The target was a peptidoglycan-binding protein from an unclassified Streptomyces: MNARKRIALAATTAALGAGIAVGPAVSSFAASTQDATAHAVGVTQAPSSQDTWTCGYYSGHKTLKYGSRGNAVKEAQCLLKYHWKTPKGKRLSVDGKYGPGTTAAVREFQRRVNHNQHAHISVDGVVGPATWKWLRY

The starting binder was a nanobody (VHH): QVQLQESGGGLVQAGGSLRLSCAASGFTISDYPAGWYRQAPGKEREFVAAIYDEDVTSYADSVKGRFTISRDNAKNTVYLQMNSLKPEDTAVYYCAARSRSIDDMKSYWGQGTQVTVSS

In silico complex, binder last:
Amino acid sequence: MNARKRIALAATTAALGAGIAVGPAVSSFAASTQDATAHAVGVTQAPSSQDTWTCGYYSGHKTLKYGSRGNAVKEAQCLLKYHWKTPKGKRLSVDGKYGPGTTAAVREFQRRVNHNQHAHISVDGVVGPATWKWLRY
Amino acid sequence: QVQLQESGGGLVQAGGSLRLSCAASGFTISDYPAGWYRQAPGKEREFVAAIYDEDVTSYADSVKGRFTISRDNAKNTVYLQMNSLKPEDTAVYYCAARSRSIDDMKSYWGQGTQVTVSS
Repeated sequence: MNARKRIALAATTAALGAGIAVGPAVSSFAASTQDATAHAVGVTQAPSSQDTWTCGYYSGHKTLKYGSRGNAVKEAQCLLKYHWKTPKGKRLSVDGKYGPGTTAAVREFQRRVNHNQHAHISVDGVVGPATWKWLRY
Repeated sequence: QVQLQESGGGLVQAGGSLRLSCAASGFTISDYPAGWYRQAPGKEREFVAAIYDEDVTSYADSVKGRFTISRDNAKNTVYLQMNSLKPEDTAVYYCAARSRSIDDMKSYWGQGTQVTVSS
């Protein structure tokens, strides 16, 4: 539980013009945890673990990228494969090795979240705080 | 109409067991990731267990080895077997199912069932 980290990474992609689309700044991070509607009116709390899905390999928020290894990688791979079942995600092996396939699956996930949920997160194949929040949603 | 209905909660002494049931109607539960969450008084709701395709399961550290999630597709029902219960397990337990589609990020929740574990 740590949506307070890596927030800056989520904001940078909209500014780089990677997509021609420039949307409103999406605080796809902790500050945009508007799902807590009862508290959205008066108090913004630290992101809670409520409604957080997991495969049980890893509960933290460390940054994952090409070359990363271990249980956090297994967590991301498993969420893509079994929780979300995105086209590239469902083809992954949950092997804890962040290679080209995992990178492509993360980019695919980021693009789909942006398109369908207007999240405006980086499409960089890196699992930072914003991508962790969506993976576990 | 999509509904999840929990049952099986109650009062039990420490060390006892309960089995929670979550009956789904209006949709096929096995088509969705399903799980259990709980909320103790004065605390945030927390993840307990999930079951995915191919019976891939996951558990919160606090319940591993004591709780088992399972499902019966013929009855469209998900279960949580809770053994070796502790007072810390006292909470309202919610069944949840989550749409797999990133295009439709809906979560379905039951109304909750109270579990109280006495010393």

The site centered on two stretches of the target, a loop running from Gln50 to Cys55 and a helix end carrying Tyr82, His83 and Trp84, with Lys85 just beyond. In the starting model, the binder's Pro33 (CDR1), Ala50 and Tyr52 (CDR2) and Arg98 (CDR3) gathered around target Trp53. Framework residues lined the same loop, and one of them, Arg45, formed a salt bridge with target Asp51. Further along CDR3, Ile102 and Met105 covered a largely hydrophobic target patch that included Trp84, Phe109, Val113, Trp134 and Tyr137.

Residues are numbered sequentially along each chain, not by an antibody scheme. All structures and binding changes came from a computational prediction of each variant's interface, and none was measured. Each mutant was compared with the parent sequence, meaning the best design up to that point.

S58T, in CDR2, was predicted to diminish binding and was not kept. Ser58 had donated or accepted a hydrogen bond at the backbone of target Thr54 while resting against Cys55, and threonine retained only the Cys55 contact. The pose shifted, separating binder Pro33 from target His83 and breaking the hydrogen bond from binder Glu54 to target Tyr82. The added methyl group may have kept the hydroxyl from lining up with the loop.

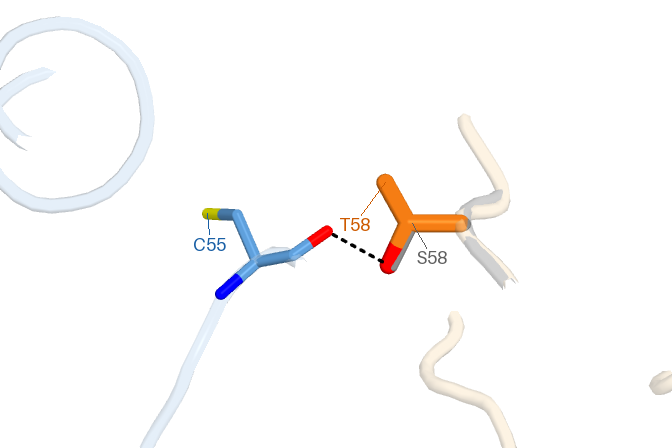
S58T beside target Cys55, with the old side chain in gray, the new one in orange and the target in blue. Dashes in these pictures mark polar contacts in a single prediction; only those that persist from model to model count as bonds in the text.

The CDR3 edit R100Y left predicted binding about the same. Arg100 had lain against target Lys85, placing two positive charges close together. Tyrosine kept the contact and removed the like-charge pairing, which suggests that the repulsion had cost little. The parent sequence retained arginine.

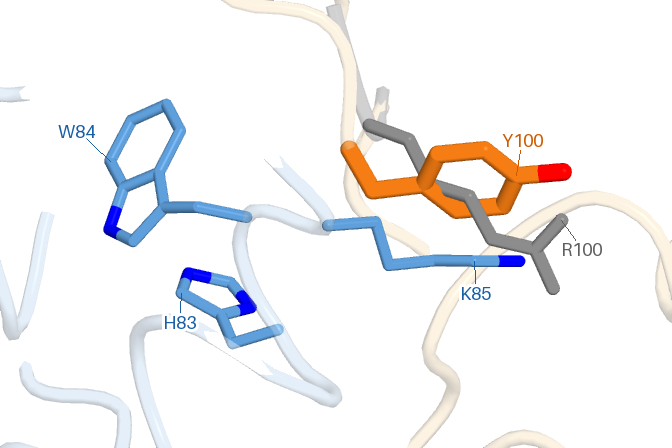
R100Y with target His83, Trp84 and Lys85.

A96K/R98W, a double edit in CDR3, was computed to be strongly unfavorable and was dropped. Ala96 had only grazed target Trp53, whereas Arg98 had contacted target Trp53, His83, Trp84 and Tyr137 and hydrogen-bonded to the Tyr137 backbone. The mutant could not be placed reliably on the target, so its contacts were unknown. Crowding around Trp53 was a plausible cause, but neither edit could be blamed individually.

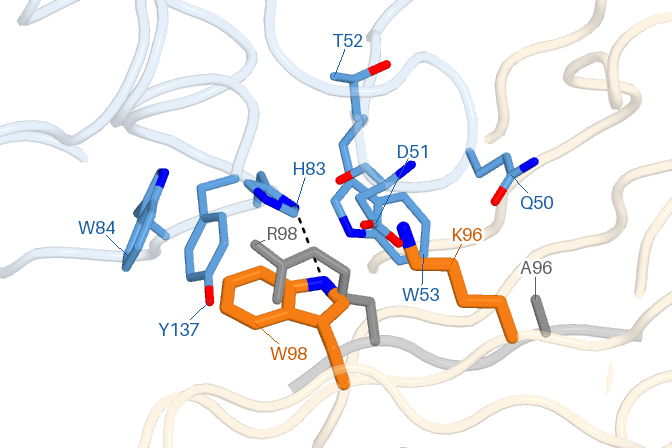
A96K/R98W with target residues Gln50 to Trp53, His83, Trp84 and Tyr137.

G35E, in CDR1, was predicted to diminish binding sharply, and glycine stayed. Gly35 had made only glancing contact with target Trp53, and the mutant yielded no trustworthy model of the complex. A residue with so little contact can still matter for the room it leaves. Glutamate probably put bulk and charge into space that the target's indole ring needed.

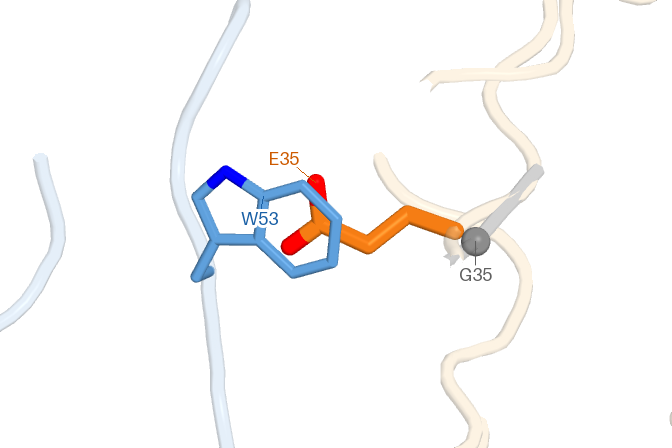
G35E laid onto the parent pose, near target Trp53.

The neighboring edit A34M was computed to be favorable and entered the parent sequence. Alanine and methionine both merely brushed target Trp53, so the contacts did not explain the gain. The pose did shift, and the larger side chain may have acted indirectly by changing how CDR1 was supported.

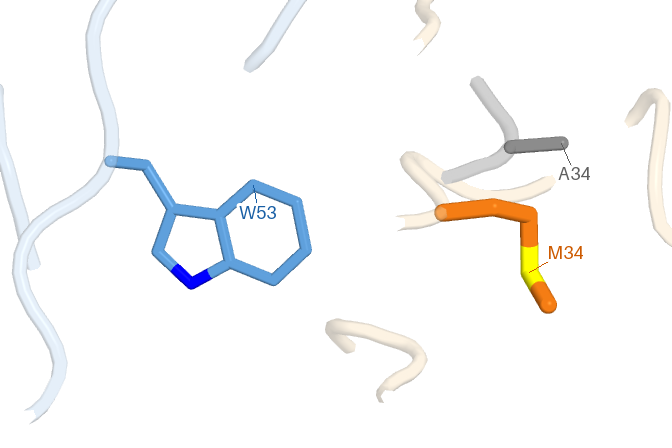
A34M near target Trp53.

With D103L in CDR3, predicted binding was essentially unchanged, and the edit was not carried forward. Asp103 had hydrogen-bonded to target Asn116 through its side chain and to target Gln117 through its backbone. Leucine preserved the backbone bond and simply leaned on Asn116. The side-chain hydrogen bond therefore seemed replaceable by nonpolar contact.

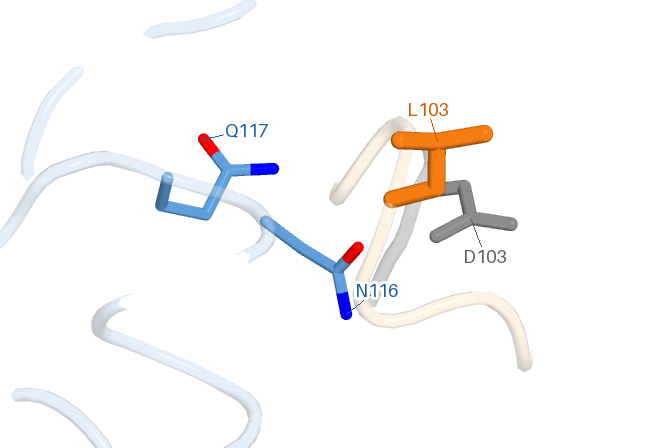
D103L with target Asn116 and Gln117.

Y52F/D103E, spanning CDR2 and CDR3, was predicted to boost binding, and both edits joined A34M in the parent sequence. Phe52 kept the tyrosine's contacts with target Trp53, Thr54, Cys55, Tyr82 and His83 but, lacking the hydroxyl, lost the hydrogen bond to the Thr54 backbone. Glu103 touched target Asn116 without the hydrogen bond that aspartate had made, and binder Glu54 lost its bond to target Tyr82. These losses offered no evident reason for an improvement. The shifted pose may have fitted better overall, but the credit belonged only to the pair.

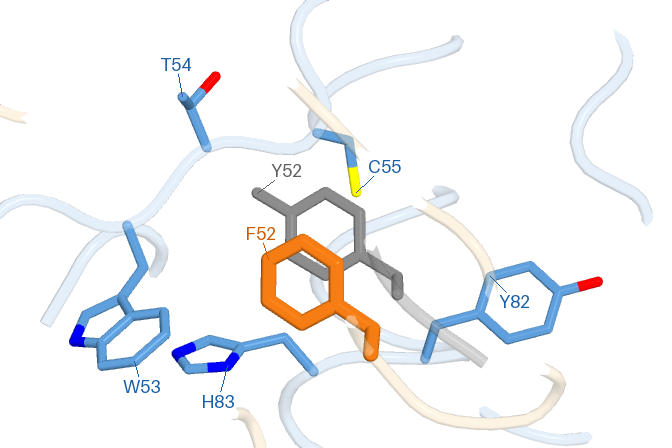
Y52F among target Trp53, Thr54, Cys55, Tyr82 and His83.

P33S, in CDR1, was computed to be strongly favorable and was carried forward. Proline had rested against target Trp53 and His83, while serine stayed on Trp53 and hydrogen-bonded to His83. As the pose adjusted, further hydrogen bonds formed, joining the backbones of binder Asp53 and target Tyr82 and linking binder Arg98 and Arg100 to the target backbone at His83 and Tyr82, respectively. Arg100 also moved its charge away from target Lys85, and Arg98 gave up its packing against target Tyr137. A small polar residue apparently let all three CDRs settle against the end of the helix, where backbone groups are often free to take outside partners.

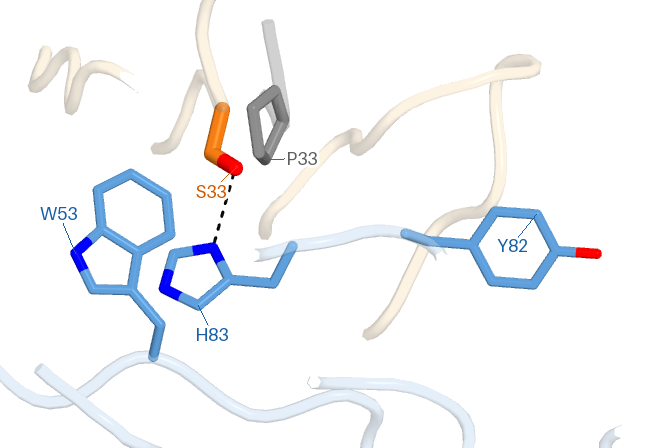
P33S with target Trp53, Tyr82 and His83.

M105Y, in CDR3, was computed to be neutral, so methionine remained. Its flexible side chain had reached target Trp84, Gln117, Trp134 and Tyr137, of which tyrosine touched only Trp84 and Tyr137. Binder Arg100 also slipped off target Trp84. Contact between aromatic rings may have compensated for the narrower coverage.

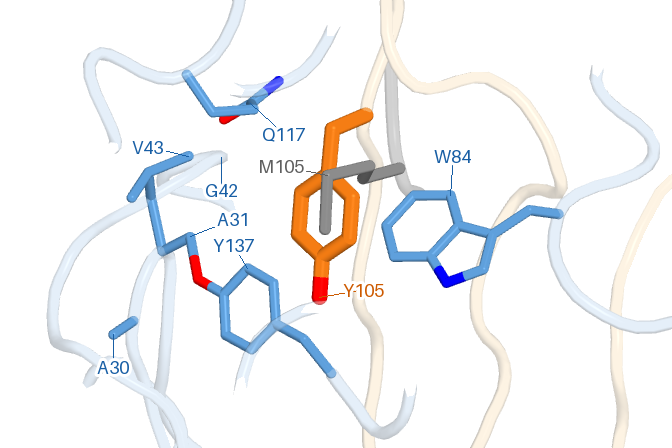
M105Y with nearby target residues, including Trp84, Gln117 and Tyr137.

The mutant S33P/D53E was predicted to diminish binding greatly and was set aside. Restoring proline in CDR1 removed the hydrogen bond to target His83. In CDR2, Glu53 maintained the salt bridge to target Lys85 but lost both the packing and the backbone hydrogen bond that Asp53 had made with target Tyr82. Elsewhere, binder Tyr37 left target Asp51, binder Ala96 left target Trp53, and binder Arg98 lost its bond to the His83 backbone. Given the effect of P33S alone, proline probably accounted for much of the drop, although the share of D53E was not isolated.

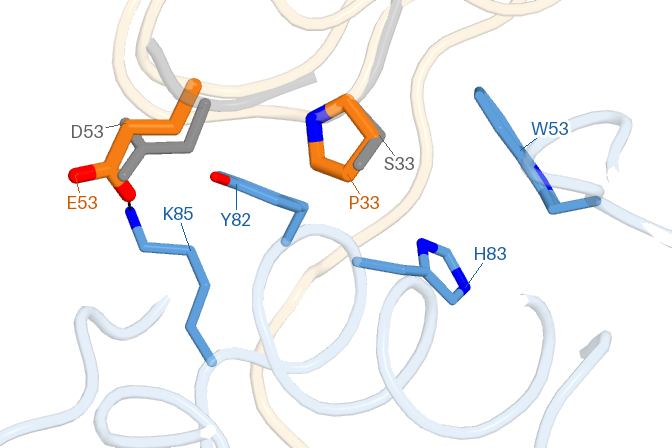
S33P/D53E with target Trp53, Tyr82, His83 and Lys85.

G35D was computed to be highly unfavorable, and the parent sequence kept its CDR1 glycine. Aspartate pressed against target Trp53, which glycine had hardly reached, while binder Ser33 and Ala50 lost their hold on that ring and binder Tyr37 parted from target Asp51. New hydrogen bonds, from binder Ser58 to the target Cys55 backbone and from the binder Ser99 backbone to target His83, did not compensate. Together with G35E, this suggested that a side chain here displaced Trp53 from its pocket. Both replacements were acidic, so size and charge could not be told apart.

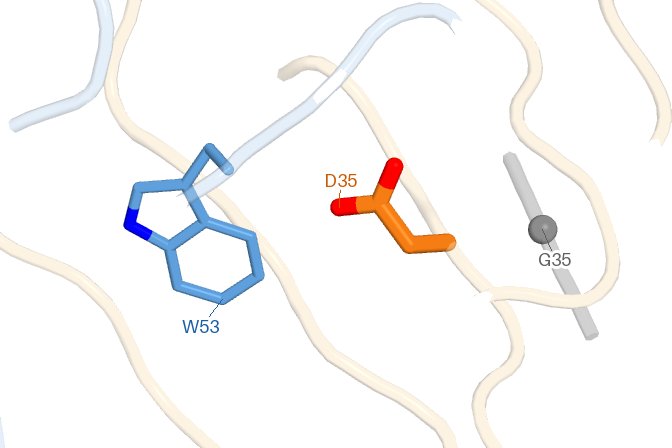
G35D beside target Trp53.

V56T/I102V made no appreciable difference to predicted binding, and neither edit was retained. In CDR2, Thr56 lay on target Tyr82 as valine had. In CDR3, the shorter Val102 no longer reached target Asn116 but still contacted Trp84, Phe109, Arg112 and Val113 and kept its backbone hydrogen bond to Gln117. Binder Asp53 lost its salt bridge to target Lys85, whose backbone instead paired with that of binder Arg100. Binder Arg98 traded its bond to the target His83 backbone for contact with Tyr137. These exchanges may have roughly canceled.

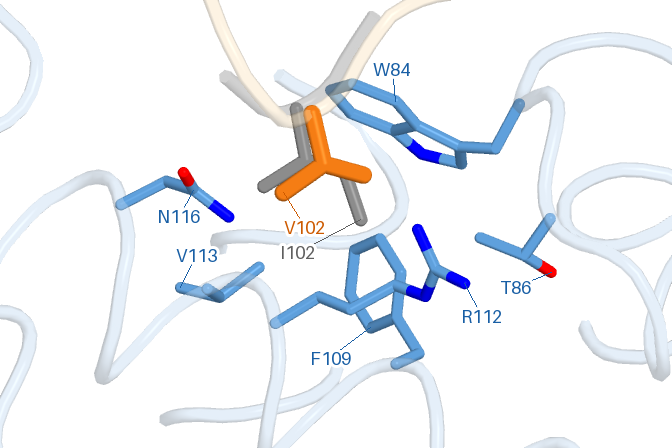
I102V with target Trp84, Thr86, Phe109, Arg112, Val113 and Asn116.

S33R, in CDR1, was predicted to diminish binding, so serine stayed. Arginine reached target Trp53, His83 and Trp84 and hydrogen-bonded to the backbones of His83 and Tyr137, but serine's bond to the His83 side chain was gone. Binder Arg100 gained bonds to the target backbone at Lys81 and Trp84. In CDR2, however, Phe52 came away from target Cys55 and Asp53 lost its backbone bond with target Tyr82. The long side chain seemed to win its own contacts at the expense of the fit of CDR2.

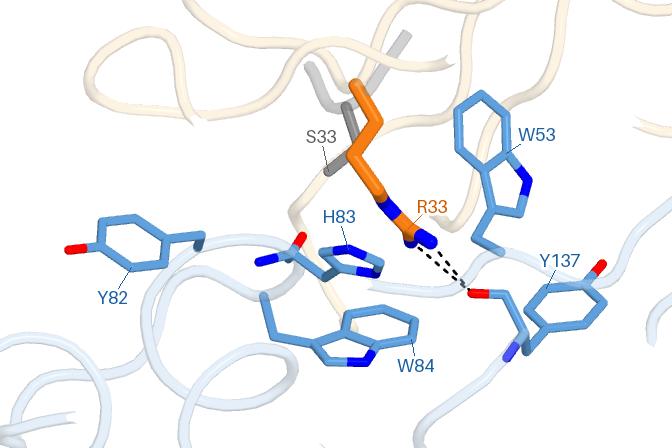
S33R with target Trp53, Tyr82, His83, Trp84 and Tyr137.

For R100W in CDR3, the computed effect was negligible, and the parent sequence stood. Arg100 had hydrogen-bonded to the backbone of target Tyr82 and touched His83 and Trp84. Tryptophan lay against target His83 and Lys85 without that bond. As with R100Y, a large aromatic residue appeared to serve about as well as arginine.

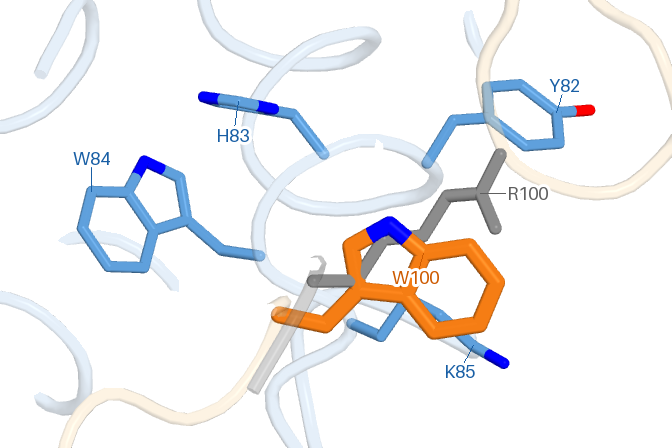
R100W with target Tyr82, His83, Trp84 and Lys85.

R98E, a charge reversal in CDR3, was predicted to leave binding much as it was and was not adopted. Glutamate gave up arginine's hydrogen bonds to target His83 and Tyr137 and its contact with Trp84, but it lay against Trp53, His83 and Tyr137. Binder Arg100 also lost touch with target Trp84. Despite its extensive contacts, Arg98 thus seemed to be needed for neither its charge nor its hydrogen bonds. This made added bulk a likelier explanation for A96K/R98W than the loss of arginine.

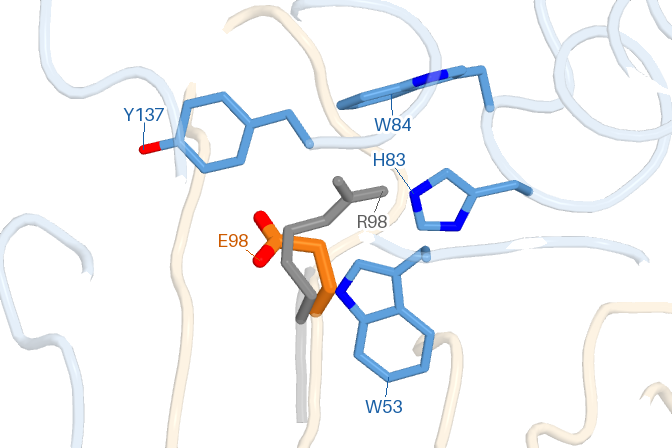
R98E with target Trp53, His83, Trp84 and Tyr137.

The CDR2 edit V56W was computed to be neither favorable nor unfavorable, and valine was kept. Valine had touched only target Tyr82, whereas tryptophan extended to Tyr57 and Cys78 as well. Binder Ser58 and Arg100 gained hydrogen bonds to the target backbone at Cys55 and Lys85, but binder Asp53 lost its contact and salt bridge with Lys85. There was evidently room for a large ring here, though filling it brought no net benefit.

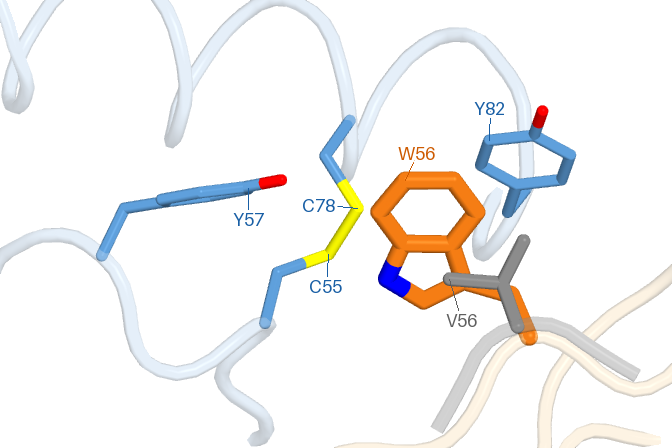
V56W with target Cys55, Tyr57, Cys78 and Tyr82.

F52Y, which restored the CDR2 tyrosine, left predicted binding level with that of the parent sequence and was not kept. The ring contacted target Trp53, Thr54, Cys55, Tyr82 and His83 as before, and the hydroxyl regained its bond to the Thr54 backbone. The ring therefore appeared to do the work at this position, with little help from the hydroxyl.

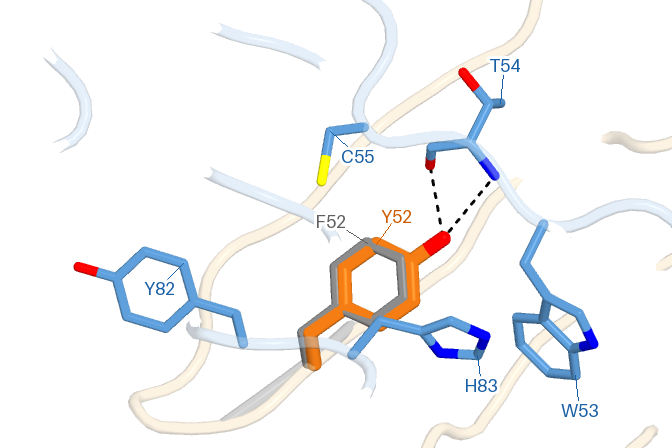
F52Y among target Trp53, Thr54, Cys55, Tyr82 and His83.

The double reversion F52Y/E103D was computed to be neutral, leaving the parent sequence unchanged. Tyr52 again bonded to the backbone of target Thr54. Asp103 bonded to target Asn116 but lacked the backbone bond that Glu103 had made to target Gln117. The opposite pair of edits had been favorable when binder position 33 was proline, so its advantage may have depended on that earlier setting.

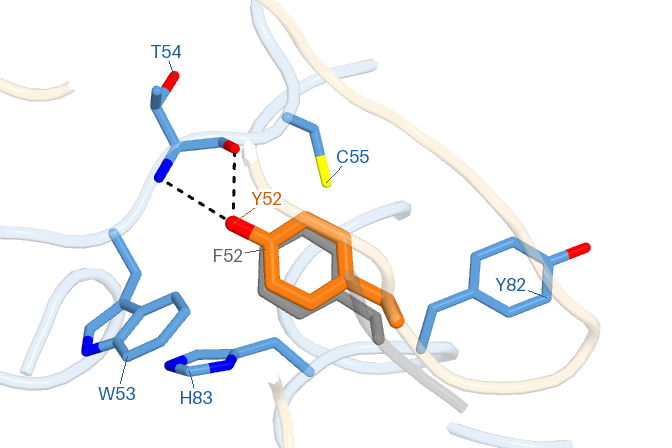
The F52Y edit of F52Y/E103D, with target Trp53, Thr54, Cys55, Tyr82 and His83.

The best design overall carried P33S/A34M/Y52F/D103E, had a confidently modelled interface and was predicted to bind far better than the start: QVQLQESGGGLVQAGGSLRLSCAASGFTISDYSMGWYRQAPGKEREFVAAIFDEDVTSYADSVKGRFTISRDNAKNTVYLQMNSLKPEDTAVYYCAARSRSIEDMKSYWGQGTQVTVSS

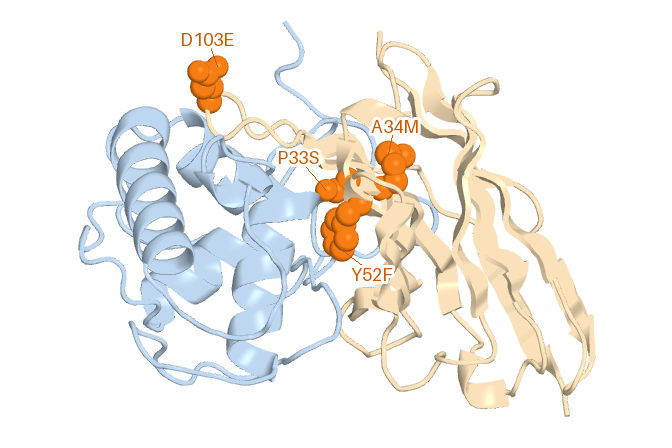
The whole final complex, with the target in pale blue, the binder in pale orange and the side chains that differ from the start as orange spheres.

Taken together, the predictions favored a binder that left room for target Trp53 and fitted closely against target Tyr82 and His83. The clearest preference was for a small hydrogen-bonding residue at binder position 33, where serine outperformed arginine and far outperformed proline. The predictions also favored glycine at binder position 35, serine over threonine at 58 and, for no visible reason, methionine over alanine at 34. Either phenylalanine or tyrosine supplied the ring at 52.

The target patch around Trp84 was served about equally by isoleucine or valine at binder position 102 and by methionine or tyrosine at 105. Binder positions 56, 98, 100 and 103 accepted quite different side chains, and the salt bridge from binder Asp53 to target Lys85 could be traded for other contacts. Framework residues Tyr37, Arg45, Phe47 and Trp109 lined the target loop but were never varied, so their preferences remained unknown.

The changes to avoid, by these predictions, were an acidic side chain at binder position 35, proline or arginine at 33, threonine at 58, and lysine at 96 combined with tryptophan at 98. Most lay beside target Trp53, where the models favored keeping the binder's small residues small.